A phenylalanine on a strand of the target, a YokE-like PH domain-containing protein from Bacillales, lies at the heart of this site, offering an aromatic surface flanked by charged side chains. The design set against it is a 65-residue minibinder. All structures and effects on binding described here are computational predictions, not measurements.

Target sequence: MSAENRHNLKKLSKVALDRRNADQGDFFFGKIMLQGNLCSRPVFVVGKHGDSNDTKDVIICIGTTQPQKSDYDIPVQLREKTYIRTNKIYTIGRHQLEFKIKHSVNPVDIHTICENVEKAIRFRQ

Starting design: SPELSPAEKLAELRRELQREFSNGEGPSAWPLDMLDAYEDDDDPAVREAVRRLRAMVAEWRRRNS

Computed backbone of the complex, before any changes:
Amino acid sequence: MSAENRHNLKKLSKVALDRRNADQGDFFFGKIMLQGNLCSRPVFVVGKHGDSNDTKDVIICIGTTQPQKSDYDIPVQLREKTYIRTNKIYTIGRHQLEFKIKHSVNPVDIHTICENVEKAIRFRQ
Amino acid sequence: SPELSPAEKLAELRRELQREFSNGEGPSAWPLDMLDAYEDDDDPAVREAVRRLRAMVAEWRRRNS
């Protein structure tokens, strides 16, 4: 294979680079298996991911446009009002991220989401 | 199987938009946010495909407003 072909094969689109670089605070559409169906849903990347062994997986919370069902459903304004279910935490493959959502999100909402994820898993005293 | 190229993904997106339009439904967030993600792609063919899809959405909205 020529050097030019190897270079072209290693080129990443901006979308593919976003998937590779997904980290805490990012919003994506992701393909999630729900009740036997592969569904595209907004997801929030909640895990901090370094360079070491985090190249294949990402920790996310699922989003929904359905009405709030619990105090763990934290609102965020994407293109549509979306609730991030902070007690529905999943490790998924980075290949399940489709593309990054580019809507600007209030940093306060990101902090609130992360605080509620922590609250959801904190051992009760 | 290998993931679809940007061009292949945008071809799927066009079919999804056409299906939504034929059902009388406005575009959902998924296709619109995908267009946002690809609009500044390095490949000019991808950027042109995004522009054509945005024009298709705008035309549908004009006809249904």
């Amino acid at each position: 294979m020529s050097a030019e072909n190897r270079h072209n094969l290693k080129k990443l689109s901006k979308v593919a680079l976003d998937r590779r670089n997904a980290d805490q605070g990012d919003f994506f559409f992701g393909k999630i298996m729900l009740q036997g169906n592969l569904c595209s849903r907004p997801v929030f990347v909640v895990g901090k991911h370094g360079d070491s062994n985090d190249t294949k997986d990402v920790i996310i919370c699922i989003g929904t446009t359905q009405p709030q069902k619990s105090d763990y459903d934290i609102p965020v304004q994407l293109r549509e009002k979306t609730y991030i279910r902070t007690n529905k935490i999943y490790t998924i493959g980075r290949h399940q991220l489709e593309f990054k959502i580019k809507h600007s999100v209030n940093p306060v909402d990101i902090h609130t989401i992360c605080e509620n994820v922590e609250k959801a898993i904190r051992f009760r005293q | 199987s290998p993931e679809l190229s940007p061009a292949e993904k945008l071809a799927e997106l066009r079919r999804e938009l056409q299906r939504e339009f034929s059902n009388g439904e406005g575009p959902s967030a998924w296709p619109l946010d995908m267009l946002d993600a690809y609009e500044d792609d390095d490949d000019p063919a991808v950027r042109e495909a995004v522009r054509r899809l945005r024009a298709m959405v705008a035309e549908w909205r004009r006809r249904n407003s």

That phenylalanine, Phe99, is covered by Trp30, Asp33, Met34 and Ala37 of the binder's second helix. Around it, binder Asp33 and Asp36 form salt bridges with target Arg79, loop residues Asp40 and Asp42 with target Lys14, and Glu3 with target Arg19.

## Step 1: Positions 30, 34, 36 and 41

Swapping tryptophan 30 to leucine, methionine 34 to isoleucine, aspartate 36 to tyrosine and aspartate 41 to valine greatly reduces predicted binding. The binder can no longer be placed reliably. The new side chains cannot reproduce the hydrogen bond to target Glu98 or Asp36's salt bridge, which may contribute, but no swap is isolated.

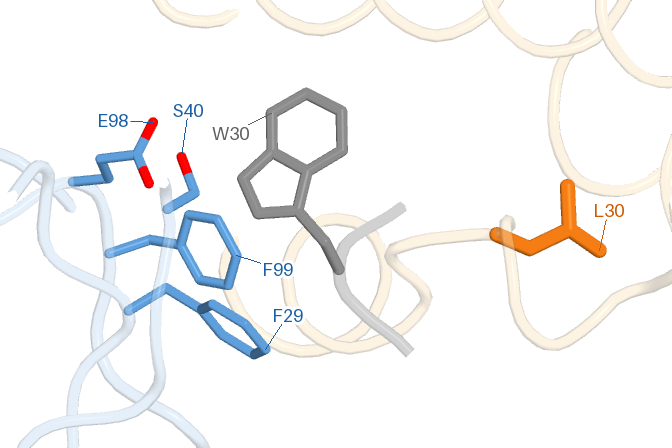
Tryptophan 30 to leucine, overlaid on the earlier pose, with the old side chain gray, the new orange, and target Phe29, Ser40, Glu98 and Phe99 blue. Here and below, any dashes link polar atoms that lie close in one sampled model; the description keeps to bonds found in a majority of the models.

## Step 2: Position 29

With alanine 29 changed to glycine, the modelled interface becomes weaker. Alanine rests against target Arg79 and Glu80, whereas glycine only grazes them. Losing the methyl group probably costs both packing and stability in the second helix.

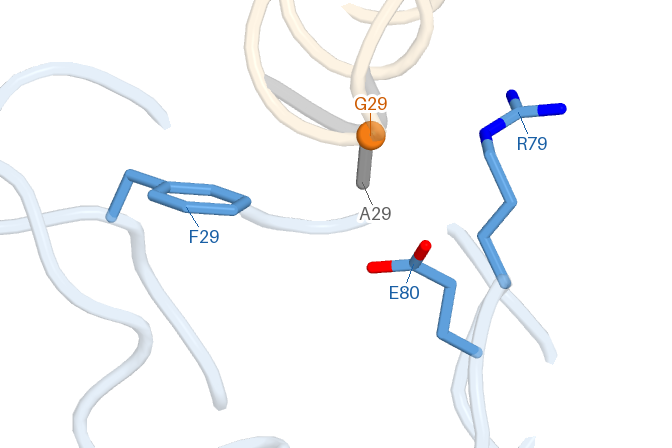
Alanine 29 to glycine, beside target Phe29, Arg79 and Glu80.

## Step 3: Position 37

Changing alanine 37 to isoleucine sends predicted affinity sharply down. Isoleucine still meets target Phe99 and also reaches Lys102, to which binder Asp36 gains a backbone hydrogen bond, but Asp42 loses its salt bridge to target Lys14. The branched side chain may displace the adjoining loop, outweighing the added contacts.

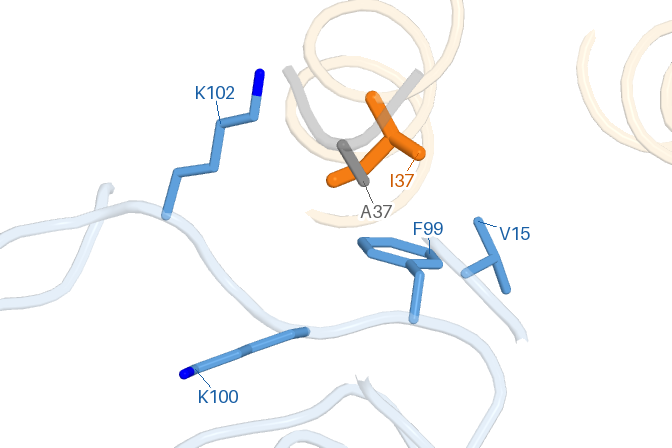
Alanine 37 to isoleucine, among target Val15, Phe99, Lys100 and Lys102.

## Step 4: Position 30

The binder bearing tryptophan 30 to histidine is predicted to engage the target more tightly, and becomes the best design so far. Histidine keeps the same packing against target Phe29 and Phe99 and the hydrogen bond to Glu98. Both rings can stack and donate a hydrogen bond, so the contacts do not explain the gain.

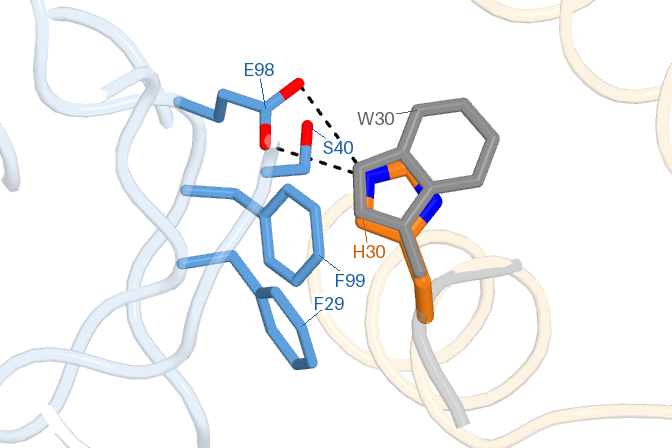
Tryptophan 30 to histidine, facing target Phe29, Glu98 and Phe99.

## Step 5: Another ring at 30

Swapping histidine 30 to tyrosine is neutral for predicted affinity, so histidine stays. Tyrosine preserves the aromatic contacts and hydrogen bond while also lying against target Ser40 and Glu98. The position apparently accepts different rings bearing a donor, without rewarding the extra surface.

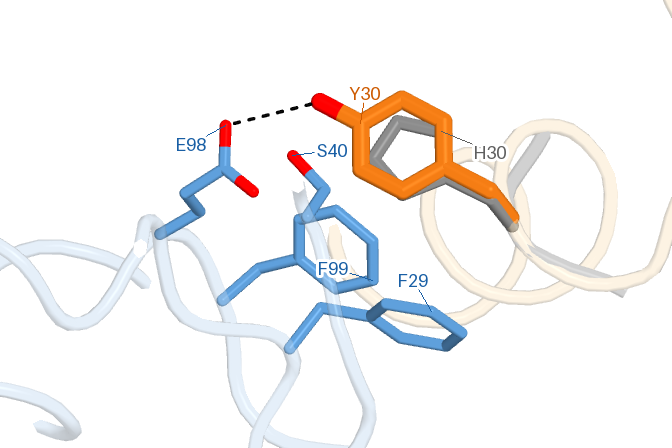
Histidine 30 to tyrosine, facing target Phe29, Ser40, Glu98 and Phe99.

## Step 6: An aliphatic residue at 30

The effect of histidine 30 to isoleucine is a reduction in computed binding. The binder adopts a different pose, with residue 30 against target Glu80 instead of Phe29, Glu98 and Phe99. Isoleucine has neither a ring nor a side-chain donor, suggesting that hydrophobicity alone is insufficient here.

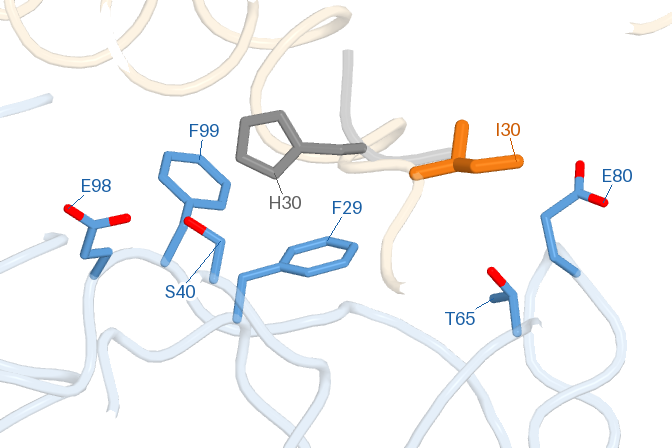
Histidine 30 to isoleucine, with target Phe29, Glu80, Glu98 and Phe99.

## Step 7: Positions 29, 30, 37 and 40

Under alanine 29 to aspartate, histidine 30 to tryptophan, alanine 37 to aspartate and aspartate 40 to tryptophan, the modelled interface becomes far weaker. No dependable pose emerges. Plausible causes include placing carboxylates beside target Glu80 and Phe99, and removing Asp40's salt bridges to target Lys14 and Lys102.

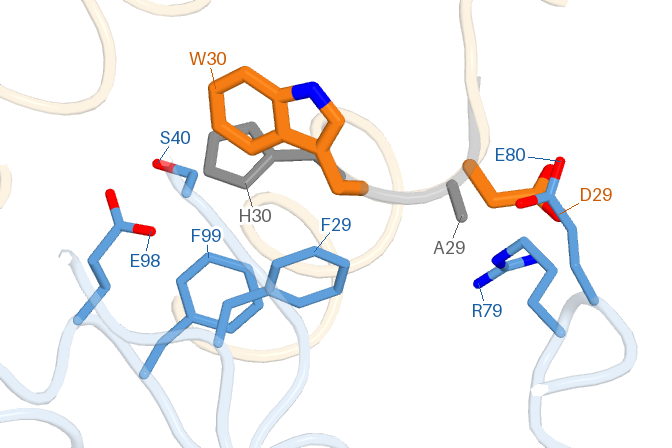
Histidine 30 to tryptophan and alanine 29 to aspartate, overlaid on the earlier pose near target Phe29, Arg79, Glu80 and Phe99.

## Step 8: Positions 29, 30, 33 and 57

Alanine 29 to tryptophan, histidine 30 to tyrosine, aspartate 33 to glutamate and valine 57 to isoleucine together leave predicted affinity about level, and are not kept. Trp29 extends to target Phe29, Pro42, Thr65 and Leu78, while Glu33 retains the Arg79 salt bridge and reaches target Ile101. Tyr30 behaves as before, and Ile57 makes no lasting contact. A broader footprint brings no evident net benefit.

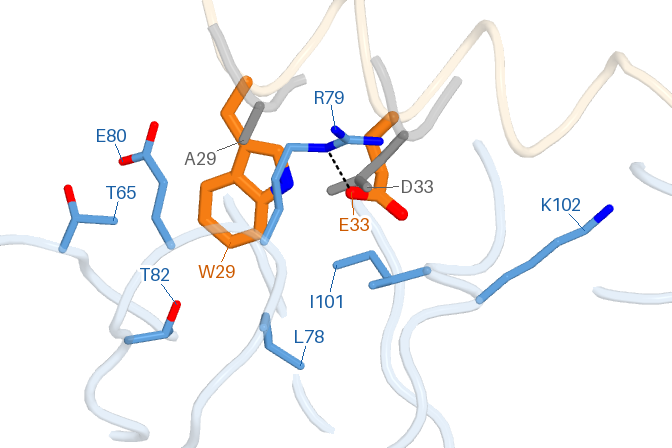
Alanine 29 to tryptophan and aspartate 33 to glutamate, near target Thr65, Leu78, Arg79 and Ile101.

## Step 9: Positions 6, 32, 36 and 40

The binder bearing proline 6 to threonine, leucine 32 to glutamine, aspartate 36 to methionine and aspartate 40 to glutamine is expected to hold far less tightly. Its placement is uncertain. In the best design so far, Leu32 and Asp36 engage target Arg79, and Asp40 pairs with target Lys14 and Lys102, so lost charge complementarity is a likely contributor.

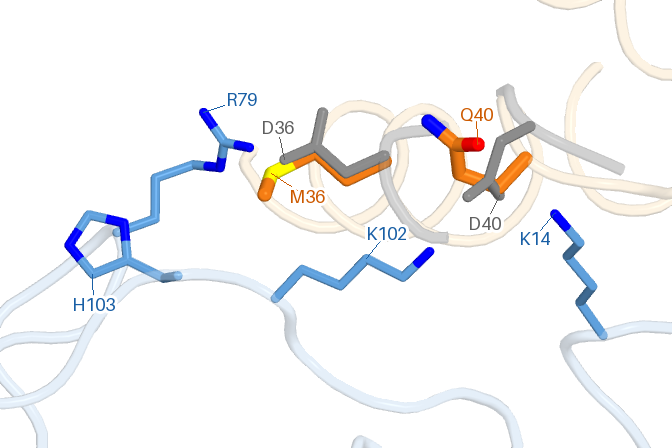
Aspartate 40 to glutamine and aspartate 36 to methionine, overlaid on the earlier pose near target Lys14, Arg79 and Lys102.

## Step 10: Positions 11, 29, 30 and 33

Swapping alanine 11 to arginine, alanine 29 to tyrosine, histidine 30 to arginine and aspartate 33 to glutamate reduces predicted affinity. Yet Arg30 forms a salt bridge with target Glu98 and a hydrogen bond to Ser40, Tyr29 reaches target Phe29 and Thr65, and Glu33 keeps its salt bridge. Arg11 has no regular partner. These favorable-looking contacts leave the decline unexplained.

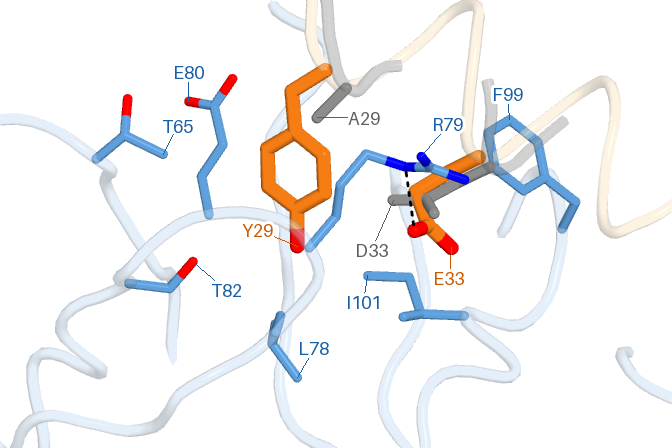
Alanine 29 to tyrosine and aspartate 33 to glutamate, near target Thr65, Arg79, Glu80 and Phe99.

## Step 11: Position 55

The computed effect of alanine 55 to glycine is neutral, and alanine stays. Neither residue maintains contact with the target from the third helix, which may be why glycine is tolerated here but not at position 29.

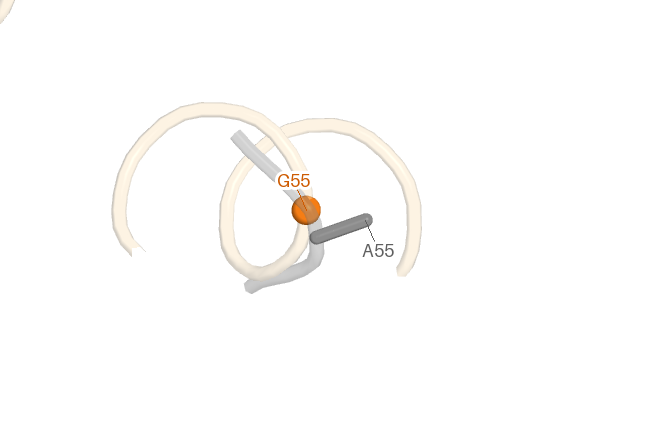
Alanine 55 to glycine, with no target residue near enough to draw.

## Step 12: Position 63

With arginine 63 changed to alanine, the modelled interface is neither stronger nor weaker. This third-helix position has no persistent target partner in either form, so its charge appears dispensable. The swap is not retained.

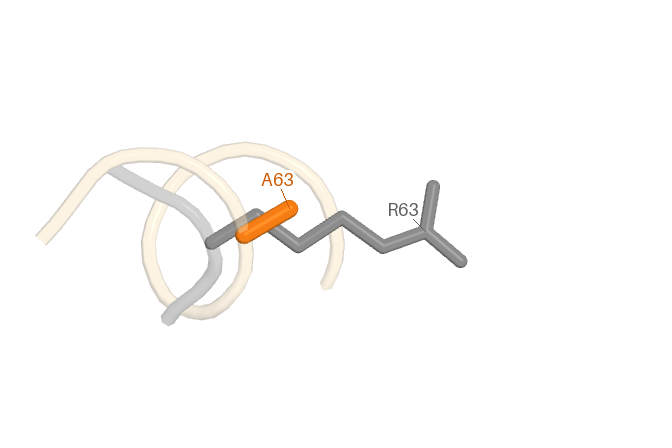
Arginine 63 to alanine, with no target residue in range.

## Step 13: Position 29 again

Changing alanine 29 to leucine lowers predicted affinity. Leucine meets the same target residues, Arg79 and Glu80, and may fit their polar surroundings less well. Size alone is an unlikely explanation, since tryptophan is accommodated alongside other swaps in step 8.

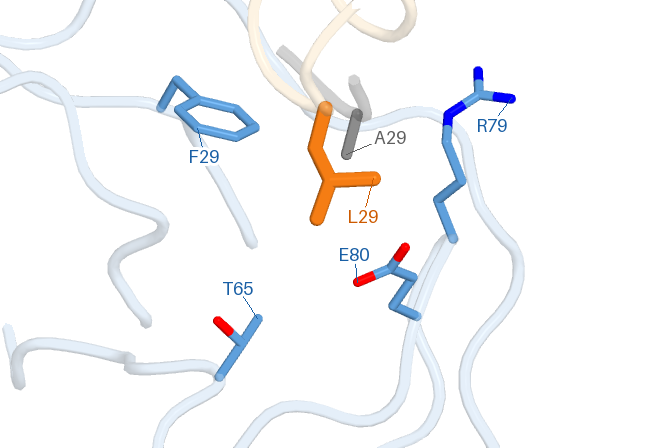
Alanine 29 to leucine, beside target Phe29, Thr65, Arg79 and Glu80.

## Step 14: Positions 15, 30, 33 and 34

The binder carrying arginine 15 to lysine, histidine 30 to tyrosine, aspartate 33 to serine and methionine 34 to histidine is predicted to bind much less tightly. Residues 30, 33 and 34 still cover target Phe99, but target Arg79 loses its salt bridge to residue 33 and its packing with Ala29, and now lies near the like charge of binder Arg54. Asp40's backbone hydrogen bond to target Lys14 also disappears. Disruption around Arg79 is a reasonable explanation, although the polar replacement for Met34 could also matter.

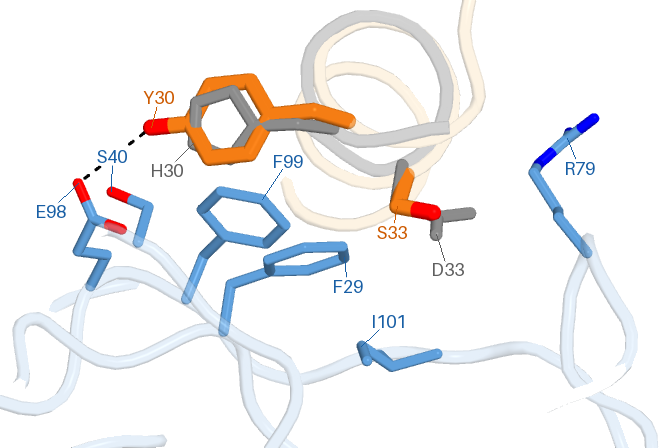
Histidine 30 to tyrosine and aspartate 33 to serine, near target Phe29, Arg79, Glu98 and Phe99.

## Step 15: Position 42

Swapping aspartate 42 to tryptophan is neutral for expected affinity, and aspartate stays. In the best design so far, this loop residue only brushes target Lys14. Tryptophan instead lies against target Lys11 and hydrogen-bonds to its backbone, while binder Asp40 trades its backbone hydrogen bond to Lys14 for packing. Gains and losses may cancel.

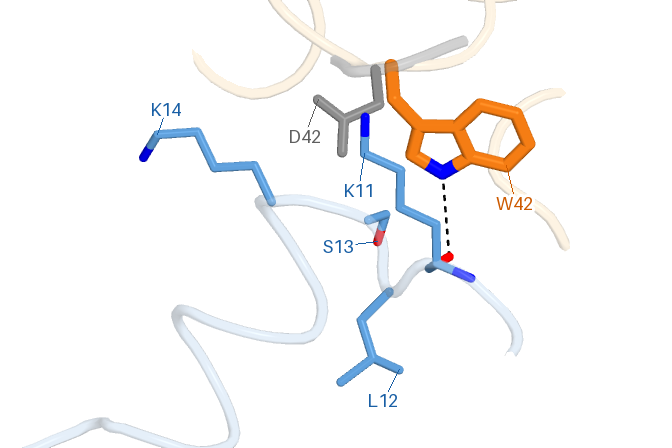
Aspartate 42 to tryptophan, beside target Lys11, Leu12, Ser13 and Lys14.

## Step 16: Positions 5, 9, 16 and 30

The joint effect of serine 5 to threonine, lysine 9 to alanine, glutamate 16 to isoleucine and histidine 30 to tyrosine is an improvement in predicted binding, and all are carried forward. Ala9 removes a first-helix positive charge near target Arg19, Tyr30 adds packing against target Ser40 and Glu98, and residues 5 and 16 make no sustained contact. Because tyrosine alone is neutral in step 5, relief of repulsion is an attractive explanation, though it is not tested separately.

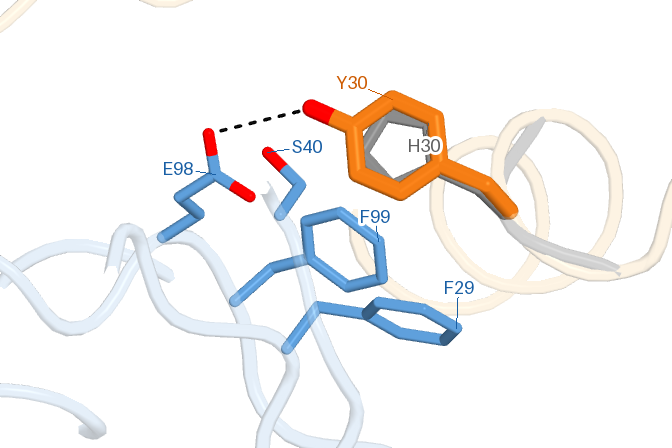
Histidine 30 to tyrosine, among target Phe29, Ser40, Glu98 and Phe99.

## Step 17: Position 8

With glutamate 8 changed to glutamine, the modelled interface is about as strong as before, and glutamate remains. Neither side chain consistently reaches the target from the first helix, so this charge seems to matter little.

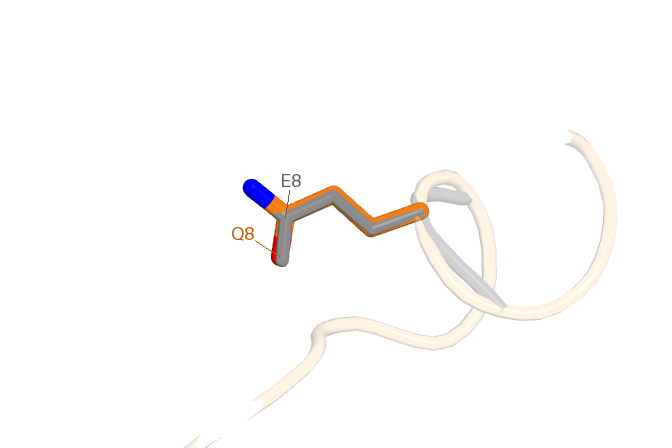
Glutamate 8 to glutamine, with no target residue close enough to show.

## Step 18: Positions 3, 32, 34 and 40

Glutamate 3 to aspartate, leucine 32 to aspartate, methionine 34 to lysine and aspartate 40 to glutamate together send predicted affinity steeply down. No reliable complex results. Charges replace the hydrophobic side chains lying against target Arg79 and Phe99, a probable cost. Altering the acids' lengths may also disturb the salt bridges from Glu3 to target Arg19 and from Asp40 to target Lys102.

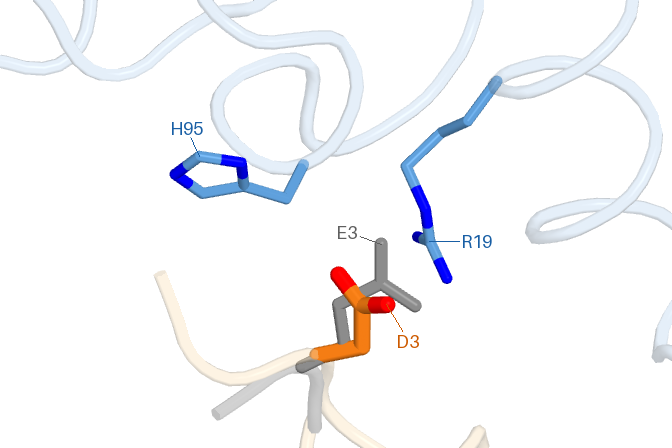
Glutamate 3 to aspartate, overlaid on the earlier pose beside target Arg19 and His95.

## Step 19: Positions 5, 12, 60 and 63

The binder bearing threonine 5 to serine, glutamate 12 to alanine, tryptophan 60 to tyrosine and arginine 63 to alanine is expected to bind about as tightly as the best design so far. None of these positions holds a stable target contact before or after, and the swaps are not kept.

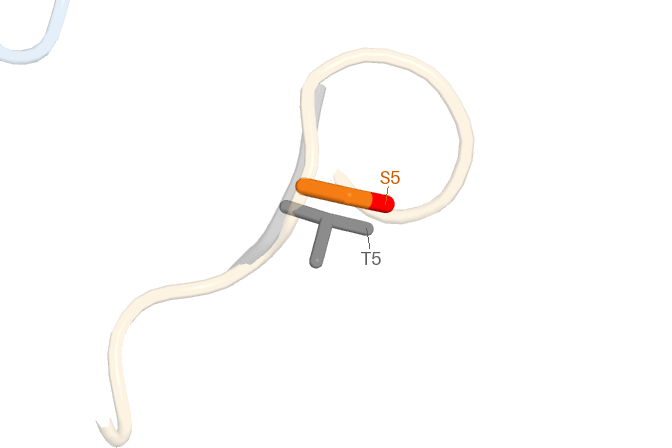
Threonine 5 to serine, with no target residue nearby.

## What the target asks of a binder

The best design overall comes from step 16 and is predicted to bind better than the start, from which it differs by Thr5, Ala9, Ile16 and Tyr30.

Final design: SPELTPAEALAELRRILQREFSNGEGPSAYPLDMLDAYEDDDDPAVREAVRRLRAMVAEWRRRNS

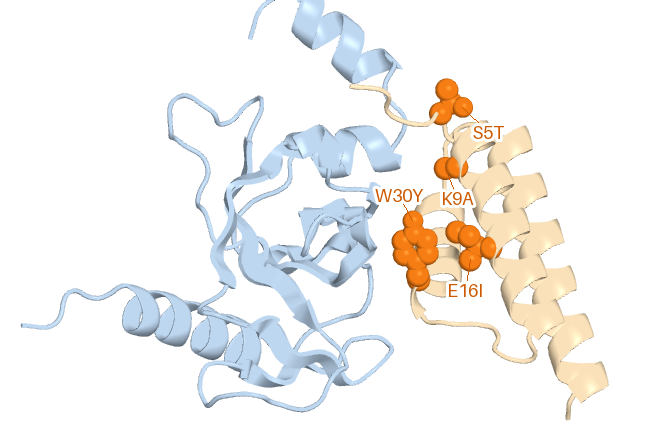
The final complex, with the target pale blue, the binder pale orange and the side chains that differ from the start as orange spheres.

The predictions favor a helix covering target Phe29 and Phe99, with histidine or tyrosine at binder position 30 to supply both a ring and a hydrogen bond to target Glu98. They favor alanine at 37, and alanine over glycine or leucine at 29. Hydrophobic Leu32 and Met34 appear worth keeping, although they are changed only in combinations.

With the same caveat, the predictions favor acids facing the target's basic rim: at binder positions 33 and 36 for Arg79, 40 for Lys14 and Lys102, and 3 for Arg19, near which an uncharged residue 9 may help. Position 42 is more permissive. They disfavor isoleucine at 30 or 37, and combinations that strip acids from the rim or introduce new charges against target Phe99.